Client: The target is the transcription antitermination protein NusB from Pseudomonadota: MGARRHRPRRQGRRRRPCLPCHGGARPPLAEDVSDRPSPSRRQAARLAAVQALYQWQEGQHGPAEIIEQFLGVRTGEAGEGGMRRDADRPLFKDVVEGAAQHKEELEQIVSSALAEDWTWARIDRLVRAILLAGAYELVHRRDVPPRVVINEYVEIAHAFYDQGEPSFINSVLDRVARQVRPAELVK

The starting minibinder is: GLSFEEKVEKLFKEYEKKYKQPADKLKEVFKELSRGEIKKAREIIEKNGISKDSEEKKLIKKIFLVNI

Predicted starting complex, target first:
Amino acid sequence: MGARRHRPRRQGRRRRPCLPCHGGARPPLAEDVSDRPSPSRRQAARLAAVQALYQWQEGQHGPAEIIEQFLGVRTGEAGEGGMRRDADRPLFKDVVEGAAQHKEELEQIVSSALAEDWTWARIDRLVRAILLAGAYELVHRRDVPPRVVINEYVEIAHAFYDQGEPSFINSVLDRVARQVRPAELVK
Amino acid sequence: GLSFEEKVEKLFKEYEKKYKQPADKLKEVFKELSRGEIKKAREIIEKNGISKDSEEKKLIKKIFLVNI
Repeated sequence: MGARRHRPRRQGRRRRPCLPCHGGARPPLAEDVSDRPSPSRRQAARLAAVQALYQWQEGQHGPAEIIEQFLGVRTGEAGEGGMRRDADRPLFKDVVEGAAQHKEELEQIVSSALAEDWTWARIDRLVRAILLAGAYELVHRRDVPPRVVINEYVEIAHAFYDQGEPSFINSVLDRVARQVRPAELVK
Repeated sequence: GLSFEEKVEKLFKEYEKKYKQPADKLKEVFKELSRGEIKKAREIIEKNGISKDSEEKKLIKKIFLVNI
């Protein structure tokens, strides 16, 4: 019964699903769900995906490593990378991994939607991150209506830009959507 | 190394020192952005007159993009 306290279990602090922690007061996670629409969980994931893709463009780290940092997998705590714990993590992972995997395809699609005097290389890096994430969802997440995708990424742009960038992003993503999902935008 | 929260707090302290004013409203904007509450973040920006190309908007963008 020595008072010498060392970690009796290096991993024994794992969350046990059947543990008494279910018998105590729960964290207010349910209040977050009841007080907030599901769209804000997806929007948190999209904002984090834009942030991850912005960093990924620096070329120092692969998308898997960046995703790990955002999800806090190394520390075992979600949300330490600037993303809230109730964010739609599957959406976040999908957009970051998918946009990186399909980068060349997405750049070509976005470039074809640019006005004649624009090139991909001239676009601001944060705008490029928004366009990559938006174009990825338009092309590869066809379960989401294209107007919803466009509106959500334009809303993200409005948080950072006051001038022509949100309108530019709207026009480019609208043209991408008309290219890849024309039947869903005819109305 | 420094945690995400420690990095963000350091940058806000640098802002307060450089501009001799509190960063409280910018911290609120950043907090709402980190939570995905973009409409709330825009409301705080508009209510407090944080204009385009202001140093405050540049700081928010920098903090958001450096947090890895």

Consultant: All structures and effects on binding discussed here are computed, not measured.

Client: What does L65->N do in the binder's fourth helix?

Consultant: It is predicted to be deleterious. A hydrophobic side chain becomes a small polar amide, but neither version docks reliably, so contacts offer no explanation. The starting design remains the parent, the best so far and the basis for the next candidate.

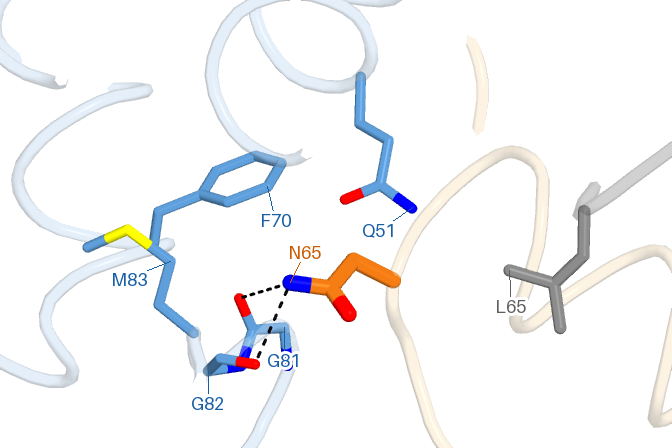
L65->N, with the old binder overlaid on the new pose, the old side chain gray, the new one orange, and target Q51, F70 and G81 to M83 blue. Each close-up shows one of several predicted models, with close polar atoms joined by dashes; the discussion ignores those that don't recur across predictions.

Client: What about E37->I in a loop, with F64->Y in helix 4?

Consultant: Together they are predicted to destabilize the complex. The loop loses a negative charge and the aromatic ring gains a hydroxyl, with no dependable binding mode emerging.

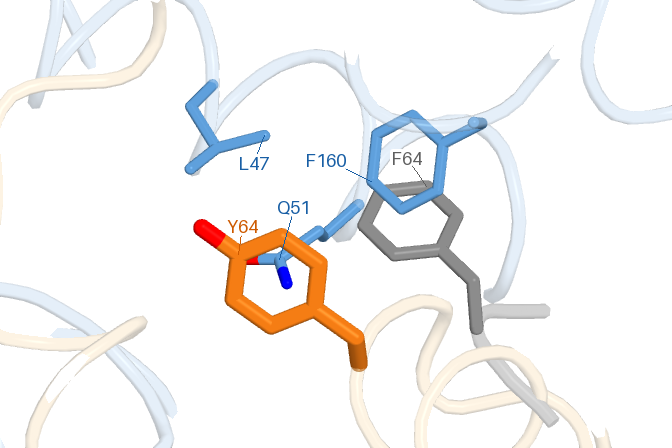
F64->Y beside target L47, Q51 and F160.

Client: And the loop change K52->L?

Consultant: That is predicted to be deleterious. With hydrophobic leucine replacing charged lysine, the binder's placement stays uncertain, as does the cause.

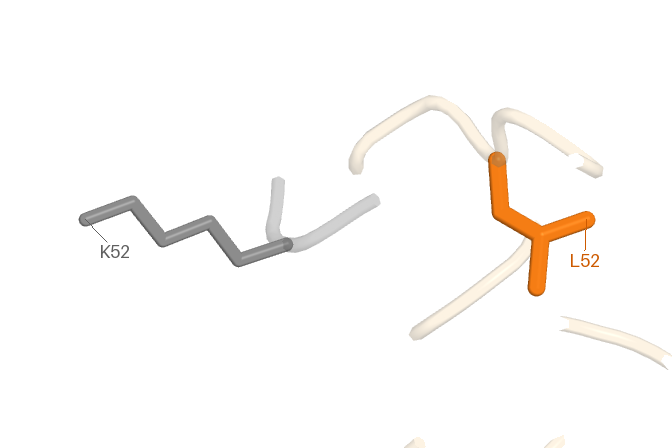
K52->L, with the old binder overlaid on the new pose and no target residue close enough to draw.

Client: How do K61->Q and F64->I fare in helix 4?

Consultant: This candidate is predicted to destabilize the complex. It gives up a positive charge and an aromatic ring, and has no trustworthy interface to interpret.

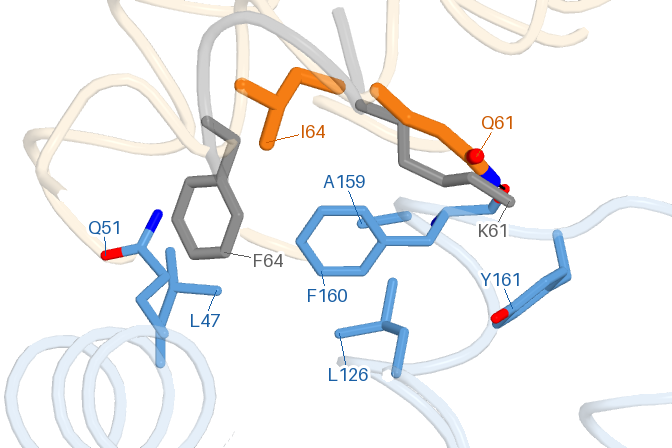
K61->Q and F64->I among target L47, Q51, L126 and A159 to Y161.

Client: Suppose those positions take K61->H and F64->S instead?

Consultant: The predicted effect is again deleterious. Histidine has less reach than lysine, serine removes most of the nonpolar bulk, and docking remains unresolved.

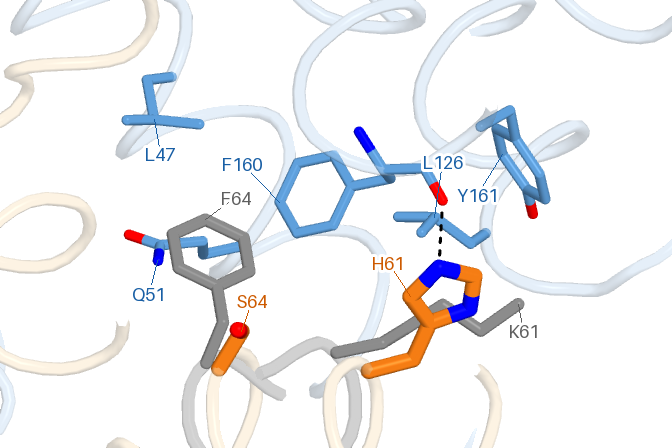
K61->H and F64->S with target L47, Q51, L126, F160 and Y161.

Client: What about F64->R with I68->M at the binder's tip?

Consultant: These are also predicted to be deleterious. A cation replaces the ring and a flexible side chain replaces a branched one, still without a credible pose.

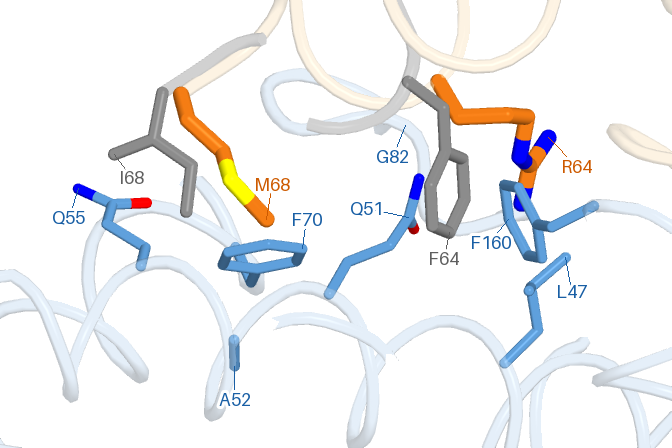
F64->R and I68->M near target L47, Q51, Q55, F70 and F160.

Client: What happens with F4->Y in helix 1 and K52->S in the loop?

Consultant: They are predicted to stabilize the complex greatly, and both enter the new parent. The binder now adopts a well-defined pose. Y4 packs against target G81 and hydrogen bonds to its backbone and to target Q51, plausibly using the hydroxyl that phenylalanine lacks. The small S52 rests against target D162 and hydrogen bonds to it through the binder's backbone. Neither change can take the credit alone.

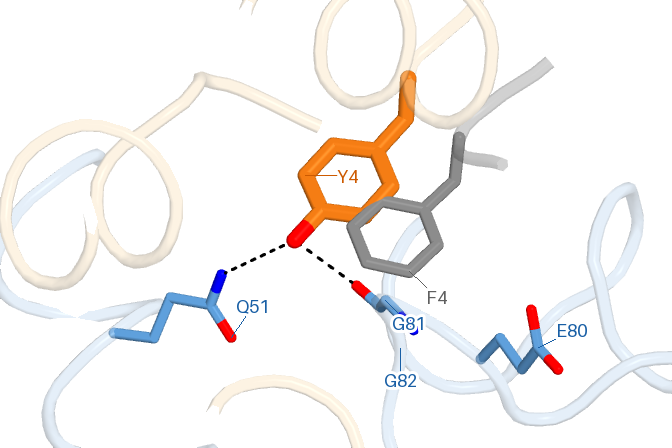
F4->Y with target Q51, E80, G81 and G82.

Client: What follows from S52->K together with K57->M in helix 4?

Consultant: The pair is predicted to be strongly deleterious, and the defined pose disappears. In the parent, S52 holds target D162, while K57 forms a salt bridge with that aspartate and leans on target F160. Disturbing both partners of D162 may be the cause. Y4 is still present, so it cannot secure this candidate's pose by itself.

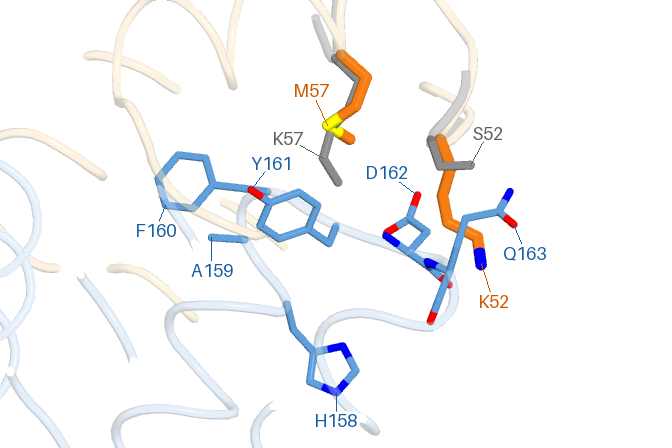
S52->K and K57->M overlaid on the parent's pose, beside target H158 to Q163.

Client: And K7->R in helix 1?

Consultant: It is predicted to be beneficial and is carried forward. The positive charge is preserved, and neither side chain touches the target consistently. Elsewhere, binder F30 loses contact with target G81, so the contacts do not explain the gain.

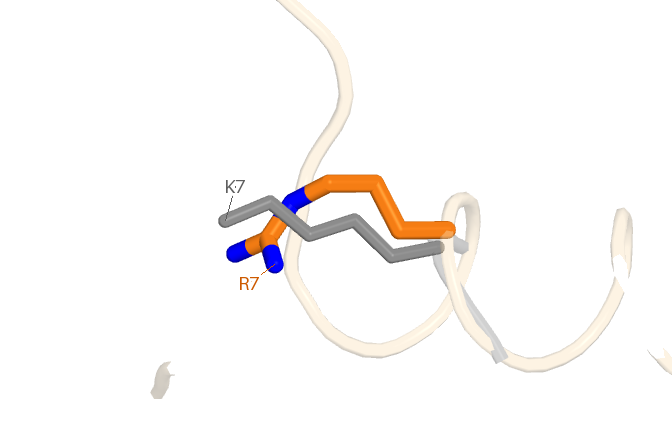
K7->R, with no target residue near enough to draw.

Client: How does L65->M compare with that parent?

Consultant: It is predicted to destabilize the complex severely. Both side chains nestle against target Y54 and L126, so no lost partner accounts for it. Perhaps branched leucine fits this hydrophobic patch better than the longer, more flexible methionine.

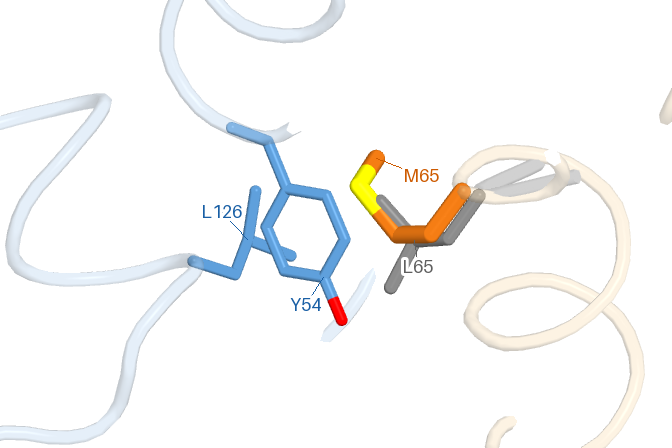
L65->M against target Y54 and L126.

Client: What about K39->Q in helix 3, with I68->L?

Consultant: The combination is predicted to be deleterious. K39 lies against target E155, whereas neutral glutamine only grazes it. L68 keeps isoleucine's contacts with target F70 and V73, but trades target Q69 for G82 and loses a backbone hydrogen bond to target Q55. Binder E5 also gains contact with target E80. Lost charge attraction or the missing hydrogen bond could be responsible.

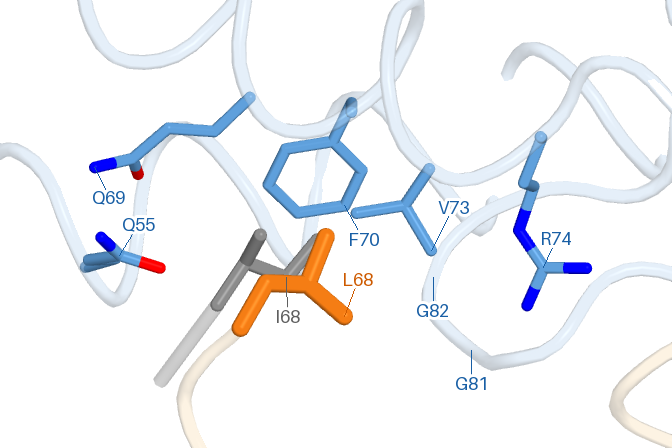
I68->L near target Q55, Q69, F70, V73 and G82.

Client: And R35->Y in helix 2, with R42->I in helix 3?

Consultant: A large destabilization is predicted, with no reliable docking left. In the parent, R35 touches target R84 despite their like charges, and R42 rests on target H158. Removing that repulsion might look attractive, but either arginine may supply reach or packing that its replacement cannot.

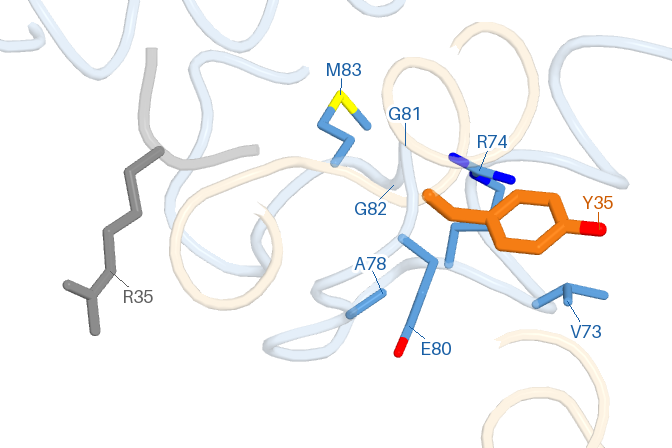
R35->Y overlaid on the parent's pose, near target V73, R74, A78 and E80 to M83.

Client: What do K57->M and V66->N do in helix 4?

Consultant: They are predicted to be beneficial, and this candidate becomes the parent. Position 57 exchanges a salt bridge with target D162 for packing against target F160, a suitable partner for methionine. V66 only brushes target Q51, and N66 similarly brushes target Y54 and Q55.

The pose also shifts. Binder E37 gains a salt bridge with target R84, and S52 adds contact with target Y161 and another hydrogen bond to D162. Binder R35 stops packing against target R84, while K61 loses its contact with target L126 and its hydrogen bond to Y161. The gain cannot be assigned to one change, but tolerance of M57 here suggests that S52->K was the trouble in the earlier pairing.

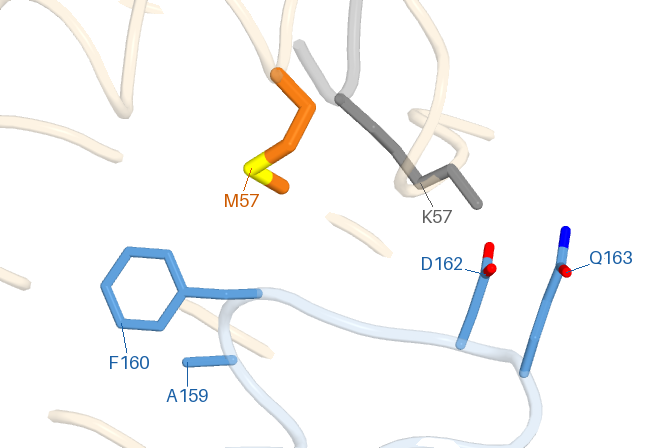
K57->M beside target A159, F160, D162 and Q163.

Client: What does N66->M do from there?

Consultant: It is predicted to destabilize the complex. In place of asparagine's glancing contacts, M66 makes a backbone hydrogen bond to target Q55, but neighboring L65 loses its own. Binder L33 gains contact with target L47, while I38 loses target Q43. These exchanges may add up to a poorer fit, though none is a clear cause.

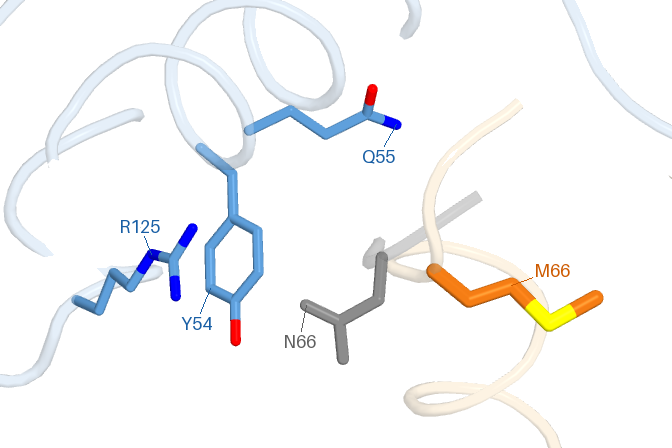
N66->M with target Y54, Q55 and R125.

Client: And E37->D in the loop?

Consultant: That is predicted to be neutral, so the parent keeps E37. The shorter aspartate gives up the salt bridge with target R84 and touches target P39. Meanwhile, target R36 pairs with binder E32 but also approaches the like-charged binder R35. The gains and losses may cancel.

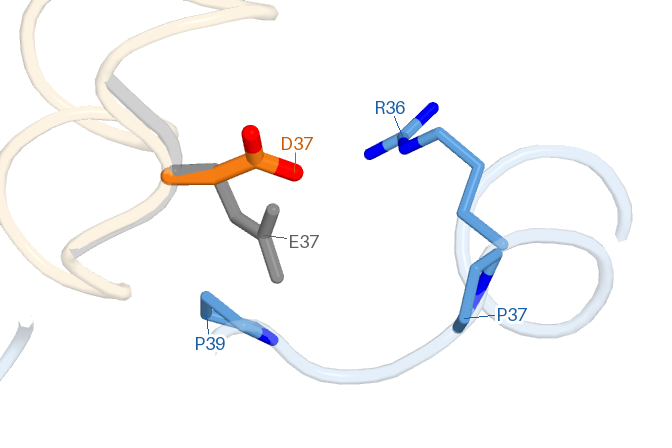
E37->D, with the old binder overlaid on the new pose, near target R36, P37 and P39.

Client: How about Y4->D with L65->H?

Consultant: This candidate is predicted to be highly deleterious and has no convincing pose. In the parent, Y4 lies against target G81, while L65 contacts target Y54 and L126 and hydrogen bonds through its backbone to Q55. Aspartate removes the aromatic surface, and histidine brings polarity to a hydrophobic patch. Either could hurt, and the earlier single changes suggest that position 65 is sensitive.

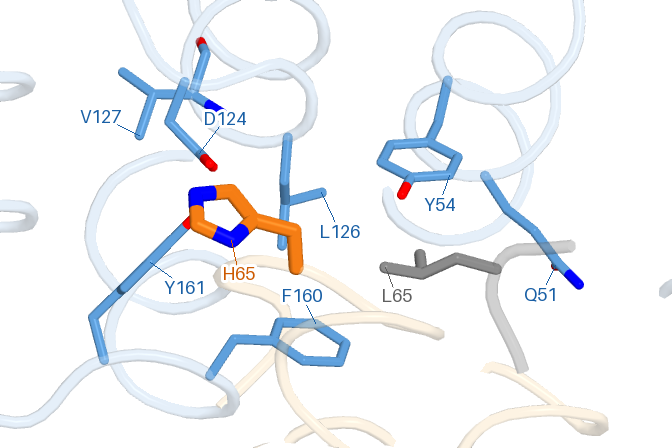
L65->H overlaid on the parent's pose, among target Q51, Y54, L126, F160 and Y161.

Client: What about E5->R in helix 1 and L33->K in helix 2?

Consultant: They are predicted to destabilize the complex sharply, leaving its arrangement uncertain. E5 sits near the like-charged target E80, so arginine looks reasonable there. L33, however, packs against target F160, where burying a lysine could be costly. That makes L33->K the likelier cause, although it is not isolated.

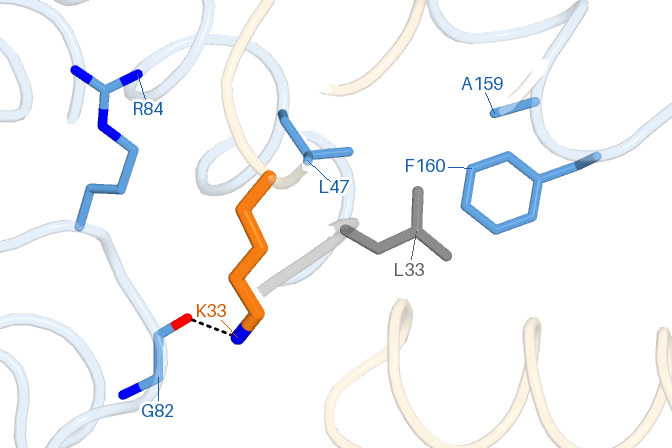
L33->K near target L47, G82, R84, A159 and F160.

Client: Which design comes out best overall?

Consultant: The one carrying F4->Y, K7->R, K52->S, K57->M and V66->N, which together are predicted to stabilize the complex greatly relative to the start. Its sequence is: GLSYEERVEKLFKEYEKKYKQPADKLKEVFKELSRGEIKKAREIIEKNGISSDSEEMKLIKKIFLNNI

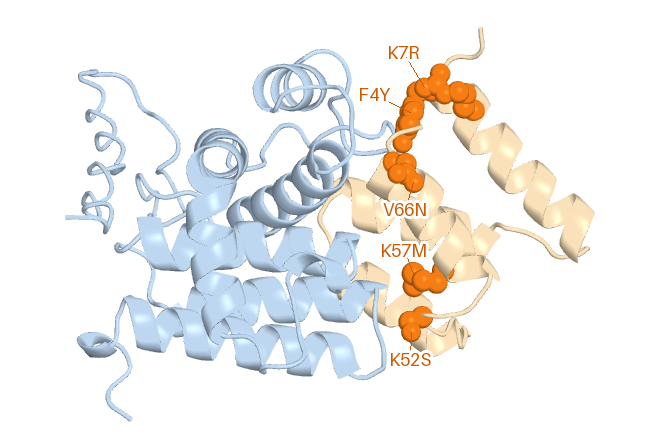
The whole final complex, with the target pale blue, the binder pale orange and side chains that differ from the start as orange spheres.

Client: So what does this target want from a binder?

Consultant: The predictions favor a hydrophobic center. Binder L33, M57, K61 and F64 surround target F160, with F64 also reaching target L47 and Q51. Binder I38 fits against target Q43, L47, E155 and I156. At position 65, leucine is favored against target Y54 and L126, where even methionine fares poorly.

Around that center, they favor tyrosine at binder position 4 against target G81, together with a small serine at 52 that hydrogen bonds to target D162. Binder K39 complements target E155 and R42 rests on target H158, while position 37 accepts either acidic residue. Arginine is preferred at 7 without an evident interface role.

They argue against replacing L65, or putting leucine at 52 or methionine at 66. With less certainty, because the changes come in pairs, they also disfavor lysine at 33 or 52, aspartate at 4, neutralizing K39, and removing both R35 and R42.